# Fitting an antibody to a DUF2283 domain

A lone tryptophan sits on a strand of the target, a DUF2283 domain-containing protein, in a site that mixes hydrophobic side chains with many acidic ones.

Target sequence: MEKIKVILNRESNTLDVWFDDAEKEFICEETGDEVILKKDKDNKVIGFEKLNLFADTKVNVPIEVMTT

Starting antibody Fv: VH: EVQLLESGGGLVQPGGSLRLSCAASGFTISSPSMSWVRQAPGKGLEWVSSISLERGSTYYADSVKGRFTISRDNSKNTLYLQMNSLRAEDTAVYYCARGPPGSLSHLTPFAVWGQGTTVTVSS VL: QAVLTQPASLSASPGASASLTCTLRSGLGSPTILYYWYQQKPGSPPQYLLRYSANSSKQQGSGVPSRFSGSKDASANAGILLISGLQSEDEADYYCMITYDQQYVFGGGTKLTVL

Here is the predicted structure of the unmutated complex.
């Protein structure tokens, strides 16, 4: 079973989210709001990268996961 | 400090083989995608090969498919490029390059570069 | 048939701006494709500068001055590296790159000469 992967990448200051196997990545497309979409060869969105996540890269921000 | 150091270049005859090494320090080589990029004398940059983070899938430029093999040895924190059936057009400086650590994407910038090792293929 | 085409050379005066173009072969790109830019000084490895797409989305490399920025010319199917307030240390070779189909493709590079 696939899992949703969430990566807080401190070095690049990005939040990376994958809904499908990253090995399917075919093209990256920008949205204009500092979000880059990761798409497979069938143009299906399989993930995204939120750029410039924190204004202050020294801050440790916790992640809260909530399900309902 | 993050560093990449290539070695194993040299003079080799056409048809010969070389194995290039890229020793990584300051990070774990299994955590980013890794790539080889070459530059022939007086020419531009050419991507050669990459190895992905998640499954270690390997990718090659058409010009080297079937002749070159990229691999890594995590216990030695070292990336390799095995080059077989070398041709004169393979003459270049070979750079090791790293994507962002922890990124599962293999379509990322080459953020860190080594100093390069020179391969000369000549009779 | 080159996938990315860059002019071989460009000259500009100190303090001026330089606009370096990277033209994508028609039929290959998307208007939303990302262009990556690298600087290479003589005797040194390349250095990552930035990636750019439309609407000012960019991510600069470590230590890259803010006078380096990117844009696009959609009508020309091209990425553009803009360097404002040119300084003598900006004299270098500049390469664009795209990623596509699990591959990386570089342009041929532009040698920028600062008077």
């Amino acid at each position: 079973m696939e899992k949703i992967k969430v990566i807080l990448n401190r070095e690049s200051n990005t939040l990376d989210v994958w809904f499908d196997d990253a090995e399917k990545e075919f093209i990256c497309e920008e949205t204009g709001d500092e979000v880059i979409l990761k798409k497979d060869k069938d143009n299906k969105v399989i993930g995204f990268e939120k750029l410039n996540l924190f204004a202050d890269t020294k801050v440790n921000v916790p992640i809260e996961v909530m399900t309902t | 400090e993050v560093q990449l150091l290539e070695s194993g270049g040299g003079l080799v005859q056409p048809g010969g083989s070389l194995r290039l090494s890229c020793a990584a320090s300051g990070f774990t080589i299994s955590s980013p995608s890794m790539s080889w990029v070459r530059q022939a004398p007086g020419k531009g940059l050419e991507w050669v090969s990459s190895i992905s983070l998640e499954r270690g899938s390997t990718y090659y430029a058409d010009s080297v498919k079937g002749r070159f093999t990229i691999s890594r040895d995590n216990s030695k924190n070292t990336l390799y490029l095995q080059m077989n059936s070398l041709r004169a057009e393979d003459t270049a400086v070979y750079y090791c390059a790293r994507g962002p650590p922890g990124s599962l994407s293999h379509l990322t910038p080459f953020a860190v570069w080594g100093q390069g090792t020179t391969v000369t293929v000549s009779s | 048939q080159a996938v990315l085409t860059q002019p071989a050379s460009l000259s500009a005066s100190p303090g001026a701006s330089a606009s370096l173009t990277c033209t994508l072969r028609s039929g290959l790109g998307s208007p939303t494709i990302l262009y990556y830019w690298y600087q290479q000084k003589p005797g040194s490895p390349p250095q990552y500068l930035l990636r750019y797409s439309a609407n000012s989305s960019k991510q600069q490399g470590s230590g890259v001055p803010s006078r380096f920025s990117g844009s696009k010319d959609a009508s020309a199917n091209a990425g553009i590296l803009l360097i404002s307030g040119l300084q003598s240390e900006d004299e270098a070779d500049y390469y664009c790159m795209i990623t596509y189909d699990q591959q990386y493709v570089f342009g041929g590079g532009t040698k920028l000469t600062v008077l």

All structures here are computed, and each outcome is a calculated assessment of the interface rather than a measurement. Binder residues are marked HC (heavy chain) or LC (light chain), and unmarked residues belong to the target. Numbering is sequential along each chain.

Initially, CDR-H3 lies against Trp18, CDR-H2 meets Lys5, Asp21 and Glu23, and the LC loops reach Phe26, Glu30 and Ile36. Each mutant is made from the template, the best design so far.

## HC G56Y

What does a tyrosine in place of this CDR-H2 glycine do? The prediction hardly moves, and the template stays. The glycine only grazes Glu23, and the added ring finds no lasting partner. Elsewhere, LC Ser53 loses its hydrogen bond to Glu30.

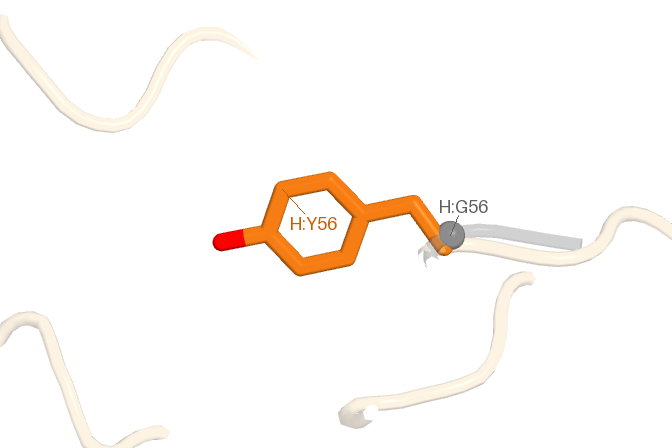
HC G56Y, with the old residue gray and the new orange; target residues, blue in other close-ups, are too distant to draw. In every panel, a dashed line is a polar contact in that particular model; only those that persist from model to model count as bonds in the text.

## HC I29F

How does phenylalanine compare with isoleucine in CDR-H1? It comes out ahead in the prediction and enters the template. Neither residue steadily touches the target. LC Gln59 trades a hydrogen bond to the Ser12 backbone for packing against Leu51, while HC Arg98 and HC Pro101 let go of Glu11. The benefit may be indirect, through how the loops sit.

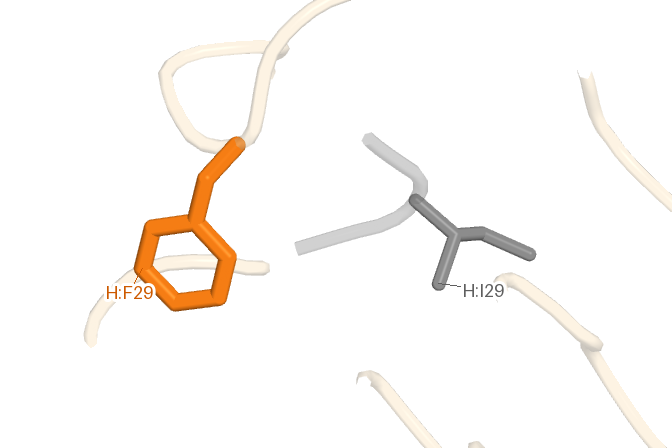
HC I29F, with the old binder laid onto the new pose and no target residue near enough to draw.

## LC R51F and LC Y100V

What follows from phenylalanine in the framework and valine in CDR-L3? The calculation shows a tie, so neither is kept. LC Arg51's salt bridge with Glu49 gives way to packing against Ile36 and Leu51, and the valine meets Phe26 as the tyrosine does. The pose shifts too, blurring each replacement's contribution.

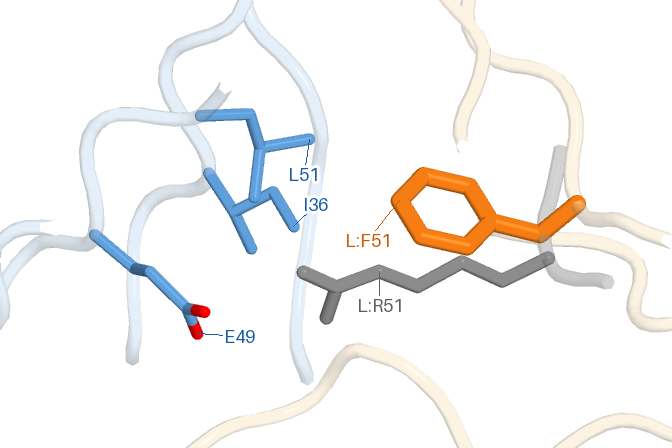
LC R51F with target Ile36, Glu49 and Leu51.

## LC L34P

Can proline stand in for this CDR-L1 leucine? The result is a predicted loss, and the template stands. The leucine rests against Ile36, but the mutant cannot be placed reliably on the target, so its contacts are unknown.

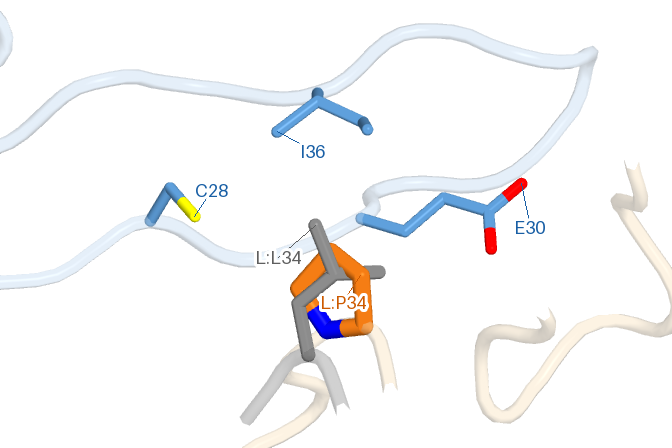
LC L34P with target Cys28, Glu30 and Ile36.

## LC S53V

What happens when a CDR-L2 serine becomes valine? The calculation favors it, and it is carried forward. The serine hydrogen-bonds to Glu30, whereas valine packs against Leu51, suggesting that a nonpolar contact is worth more here. LC Asn55 and LC Gln102 gain hydrogen bonds to the target backbone, although HC Leu104 leaves Trp18 and LC Gln59 leaves Leu51.

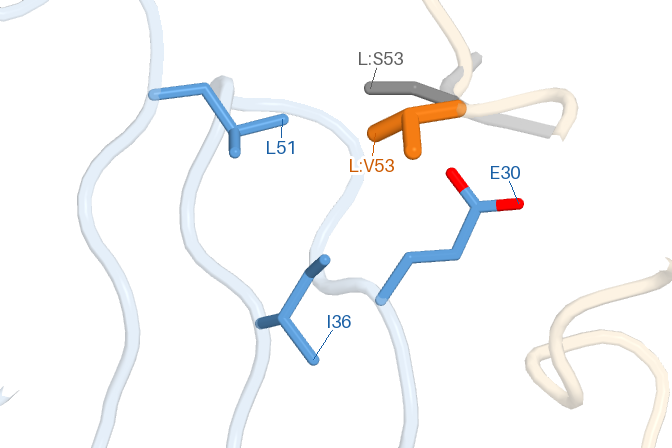
LC S53V with target Glu30, Ile36 and Leu51.

## LC L34P with LC Val53 in place

How does the CDR-L1 proline fare on this template? It comes out behind in the prediction and is dropped. Leucine touches Glu30 and Ile36, while proline meets Cys28 instead. Nearby LC Thr32 loses its hold on Glu29, so the rigid ring may also disturb the loop.

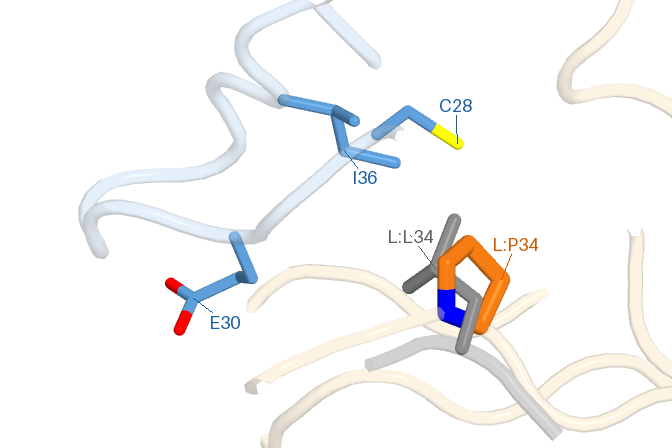
LC L34P beside target Cys28, Glu30 and Ile36.

## HC S105E

What does glutamate do in place of this CDR-H3 serine? It brings a large predicted loss, and serine stays. The serine lies against Trp18, but glutamate holds no stable contact, and HC Leu107 also parts from Glu25. A likely cause is repulsion between the new negative charge and acidic neighbors such as Glu25.

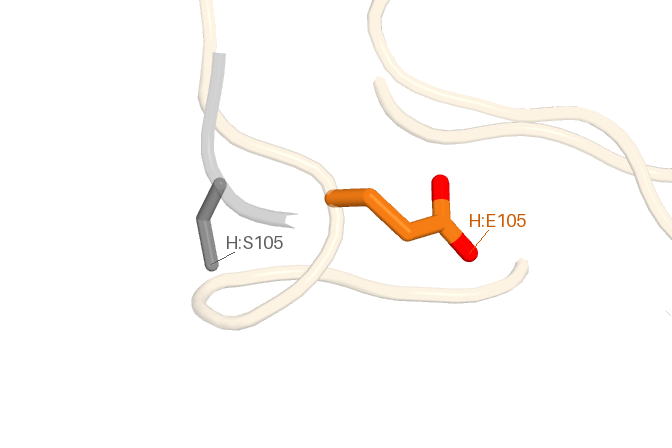
HC S105E, with the old binder laid onto the new pose and no target residue near enough to draw.

## HC P100V and LC K58N

What comes of valine in CDR-H3 together with asparagine in CDR-L2? The pair yields a predicted gain, and both join the template. Valine brushes Asn9, where proline has no steady partner, and asparagine gives up lysine's faint touch on Asn52. Elsewhere, HC Leu104 gains packing against Lys5 and Trp18, and LC Ser56 hydrogen-bonds to Glu34. These neighbors may explain the gain, but neither replacement can be credited alone.

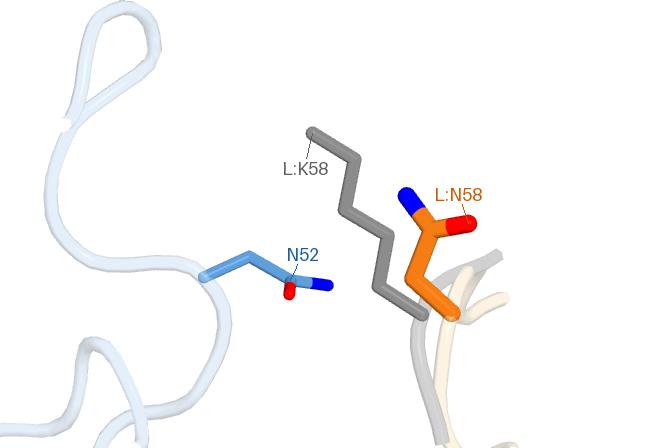
LC K58N with target Asn52.

## HC L104W and HC S105Y

How do adjacent aromatic rings suit CDR-H3? The mutant draws level in the prediction and is not adopted. Tryptophan keeps leucine's contacts with Lys5 and Ile7 but misses Trp18. Tyrosine preserves serine's Trp18 packing and Glu25 hydrogen bond, and also leans on Ala22 and Glu25. There seems to be room for bulk, without a net reward.

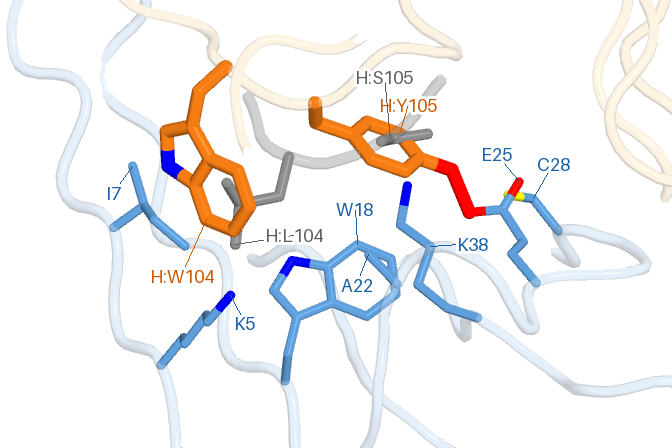
HC S105Y and HC L104W with target residues including Lys5, Ile7, Trp18, Ala22 and Glu25.

## HC S103V and LC D101K

Does valine in CDR-H3, with a charge reversal in CDR-L3, matter? The calculation finds little difference, leaving the template as it is. Valine loses serine's slight contact with Asn9. Lysine still packs against Phe26 but lacks aspartate's backbone hydrogen bond to it. New contacts elsewhere, including LC Gln59 with Leu51, may compensate.

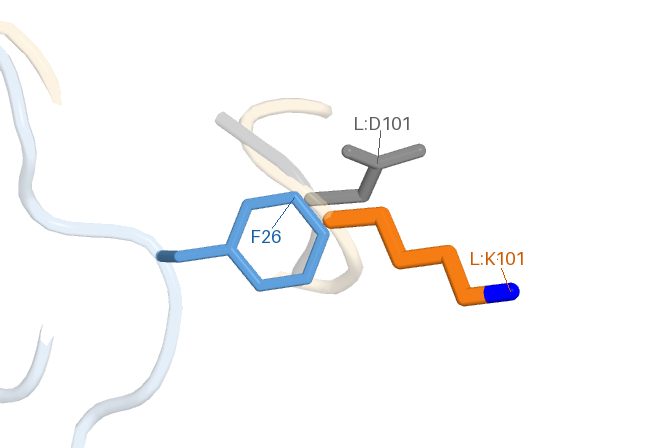
LC D101K with target Phe26.

## HC Y59K and HC G102S

What about lysine in CDR-H2 and serine in CDR-H3? The calculation disfavors the pair, and both are set aside. Lysine loses tyrosine's marginal contact with Glu23, while serine skims Ile7 and Asn9 just as glycine does. These small differences do not explain the loss.

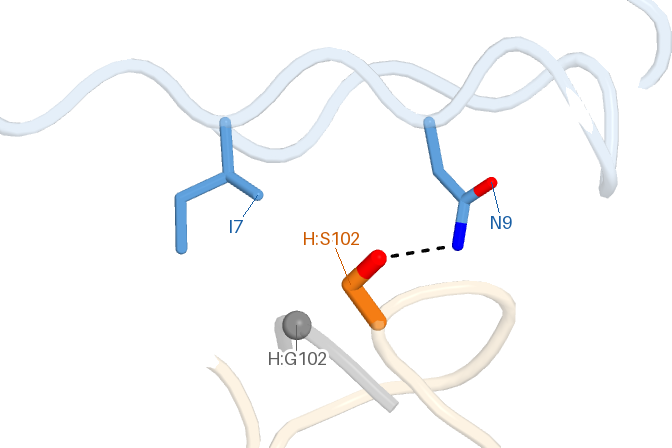
HC G102S with target Ile7 and Asn9.

## LC L34P with HC Val100 and LC Asn58 in place

What does the CDR-L1 proline do in this setting? It again falls behind in the prediction, so leucine remains. Proline keeps the Glu30 contact but misses Ile36, and LC Thr32 loses its hydrogen bond to Glu29. LC Val53 picks up Glu30 and Ile36, apparently without making up the difference.

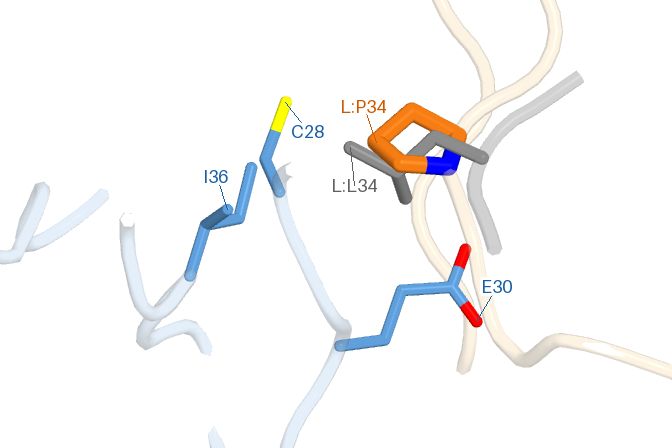
LC L34P near target Cys28, Glu30 and Ile36.

## LC T32S

Does removing a methyl group from this CDR-L1 threonine change anything? The predicted outcome is about the same, and threonine is retained. Serine loses the hydrogen bond to Glu29 but still packs against Glu29 and Glu30. It also keeps the backbone pairing with Glu30, which may matter more than the side chain.

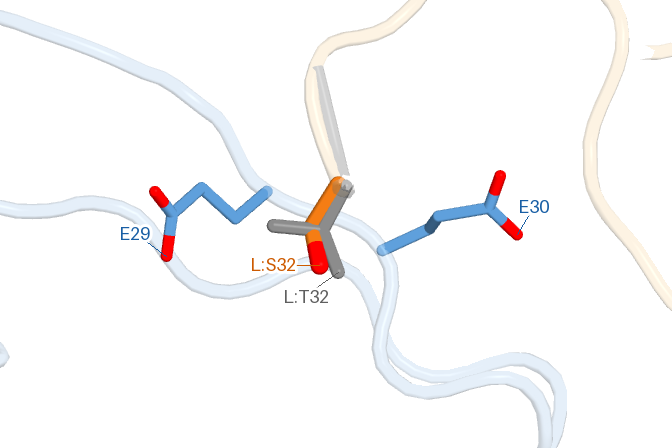
LC T32S with target Glu29 and Glu30.

## HC S103R

How does arginine compare with serine at this CDR-H3 position? They finish even in the calculation, and the template is unchanged. Serine only grazes Asn9, whereas arginine forms salt bridges with Asp16 and Glu49. However, it also approaches positively charged Lys38, and HC Pro101 loses its backbone hydrogen bond to Asn9. These effects plausibly cancel.

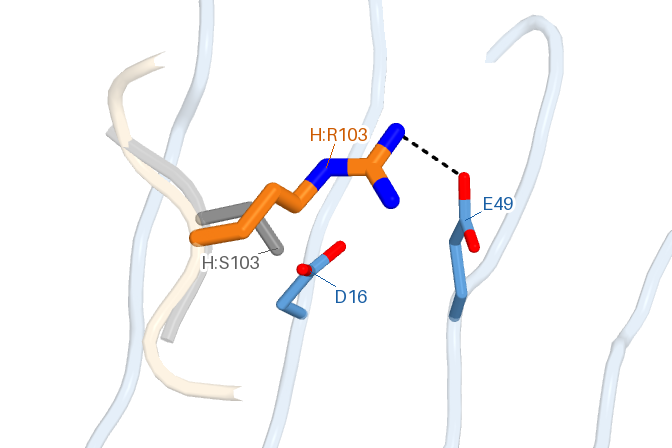
HC S103R with target Asp16 and Glu49.

## LC T99V

What if a CDR-L3 threonine trades its hydroxyl for a methyl? This is a predicted loss and is not kept. Both residues lie at the edge of contact with Ile27, and the mutant even gains hydrogen bonds elsewhere, so the contacts leave the result unexplained.

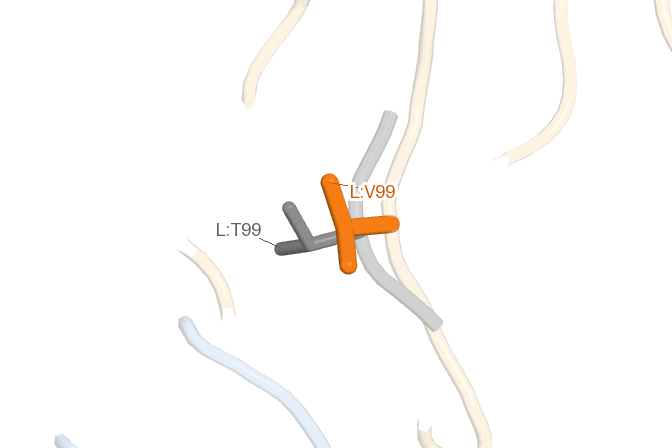
LC T99V, with no target residue near enough to draw.

## LC T32S and LC S57K

How does the CDR-L1 serine combine with lysine in CDR-L2? The mutant is disfavored by the calculation and discarded. Lysine lies against Glu34, giving up LC Ser57's backbone hydrogen bond to Asn52. Its neighbors LC Ala54 and LC Ser56 lose hydrogen bonds to Glu30 and Glu34, respectively. LC Ser32 keeps its backbone pairing but loses the Glu29 hydrogen bond and Glu30 packing. Since LC T32S alone is neutral, the lysine or the combination is probably responsible.

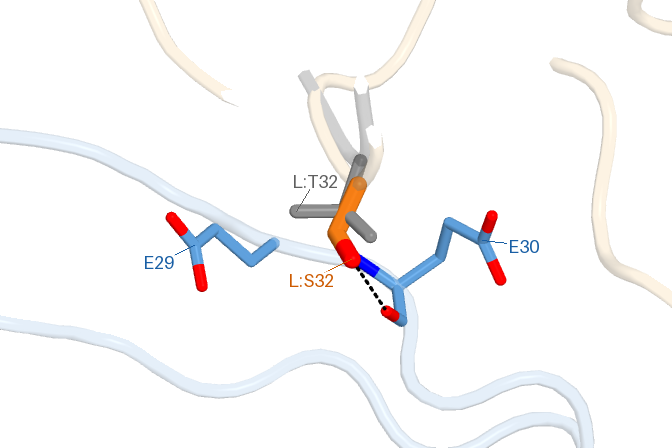
LC T32S beside target Glu29 and Glu30.

## HC L107N

What happens when a CDR-H3 leucine becomes asparagine? It comes out ahead in the prediction and becomes the template. Leucine packs against Glu25, while asparagine settles against Cys28. HC His106 gains a backbone hydrogen bond to Glu25, HC Leu104 exchanges Lys5 for Ala22, and LC Leu28 reaches Phe26. A smaller, polar residue may let the loops seat better along this strand.

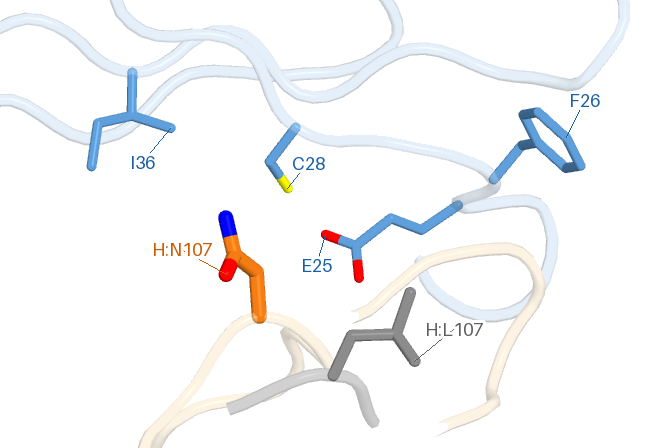
HC L107N with target Glu25, Phe26, Cys28 and Ile36.

## The design with HC I29F, P100V and L107N and LC S53V and K58N

This last template is the best overall, far ahead of the start in the prediction, and its interface is modelled with confidence.

Final sequence: VH: EVQLLESGGGLVQPGGSLRLSCAASGFTFSSPSMSWVRQAPGKGLEWVSSISLERGSTYYADSVKGRFTISRDNSKNTLYLQMNSLRAEDTAVYYCARGVPGSLSHNTPFAVWGQGTTVTVSS VL: QAVLTQPASLSASPGASASLTCTLRSGLGSPTILYYWYQQKPGSPPQYLLRYVANSSNQQGSGVPSRFSGSKDASANAGILLISGLQSEDEADYYCMITYDQQYVFGGGTKLTVL

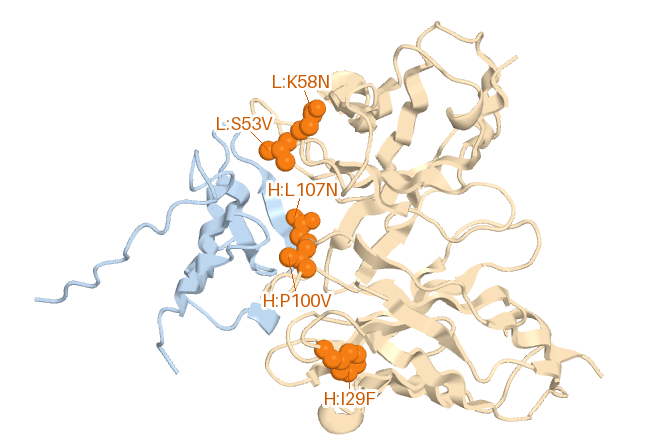
The final complex, with the target pale blue, the binder pale orange and side chains that differ from the start as orange spheres.

## What this target wants

Around Trp18, the predictions favor a hydrophobic side chain at HC 104, covering Ile7 as well, and an uncharged, hydroxyl-bearing one at HC 105. They prefer asparagine to leucine at HC 107, beside Cys28. Ile36 and Leu51 suit aliphatic partners, supplied by LC Leu34 and LC Val53. HC Phe29 and the pairing of HC Val100 with LC Asn58 are favored despite little direct contact.

Polar contacts complete the modelled interface. LC Thr32, where serine also serves, pairs backbone to backbone with Glu30, as LC Asp101 does with Phe26. Small polar residues at LC 55 to 57 hydrogen-bond to Gly32, Glu34 and Asn52. HC Glu54 and HC Arg55, never varied here, offer opposite charges to Lys5 and to Asp21 and Glu23.

The predictions argue against glutamate at HC 105 above all, and also against proline at LC 34, valine at LC 99, LC S57K with LC T32S, and HC Y59K with HC G102S. Extra aromatic bulk or new salt bridges in CDR-H3 bring no predicted gain in these mutants, so weigh each added contact against those it displaces.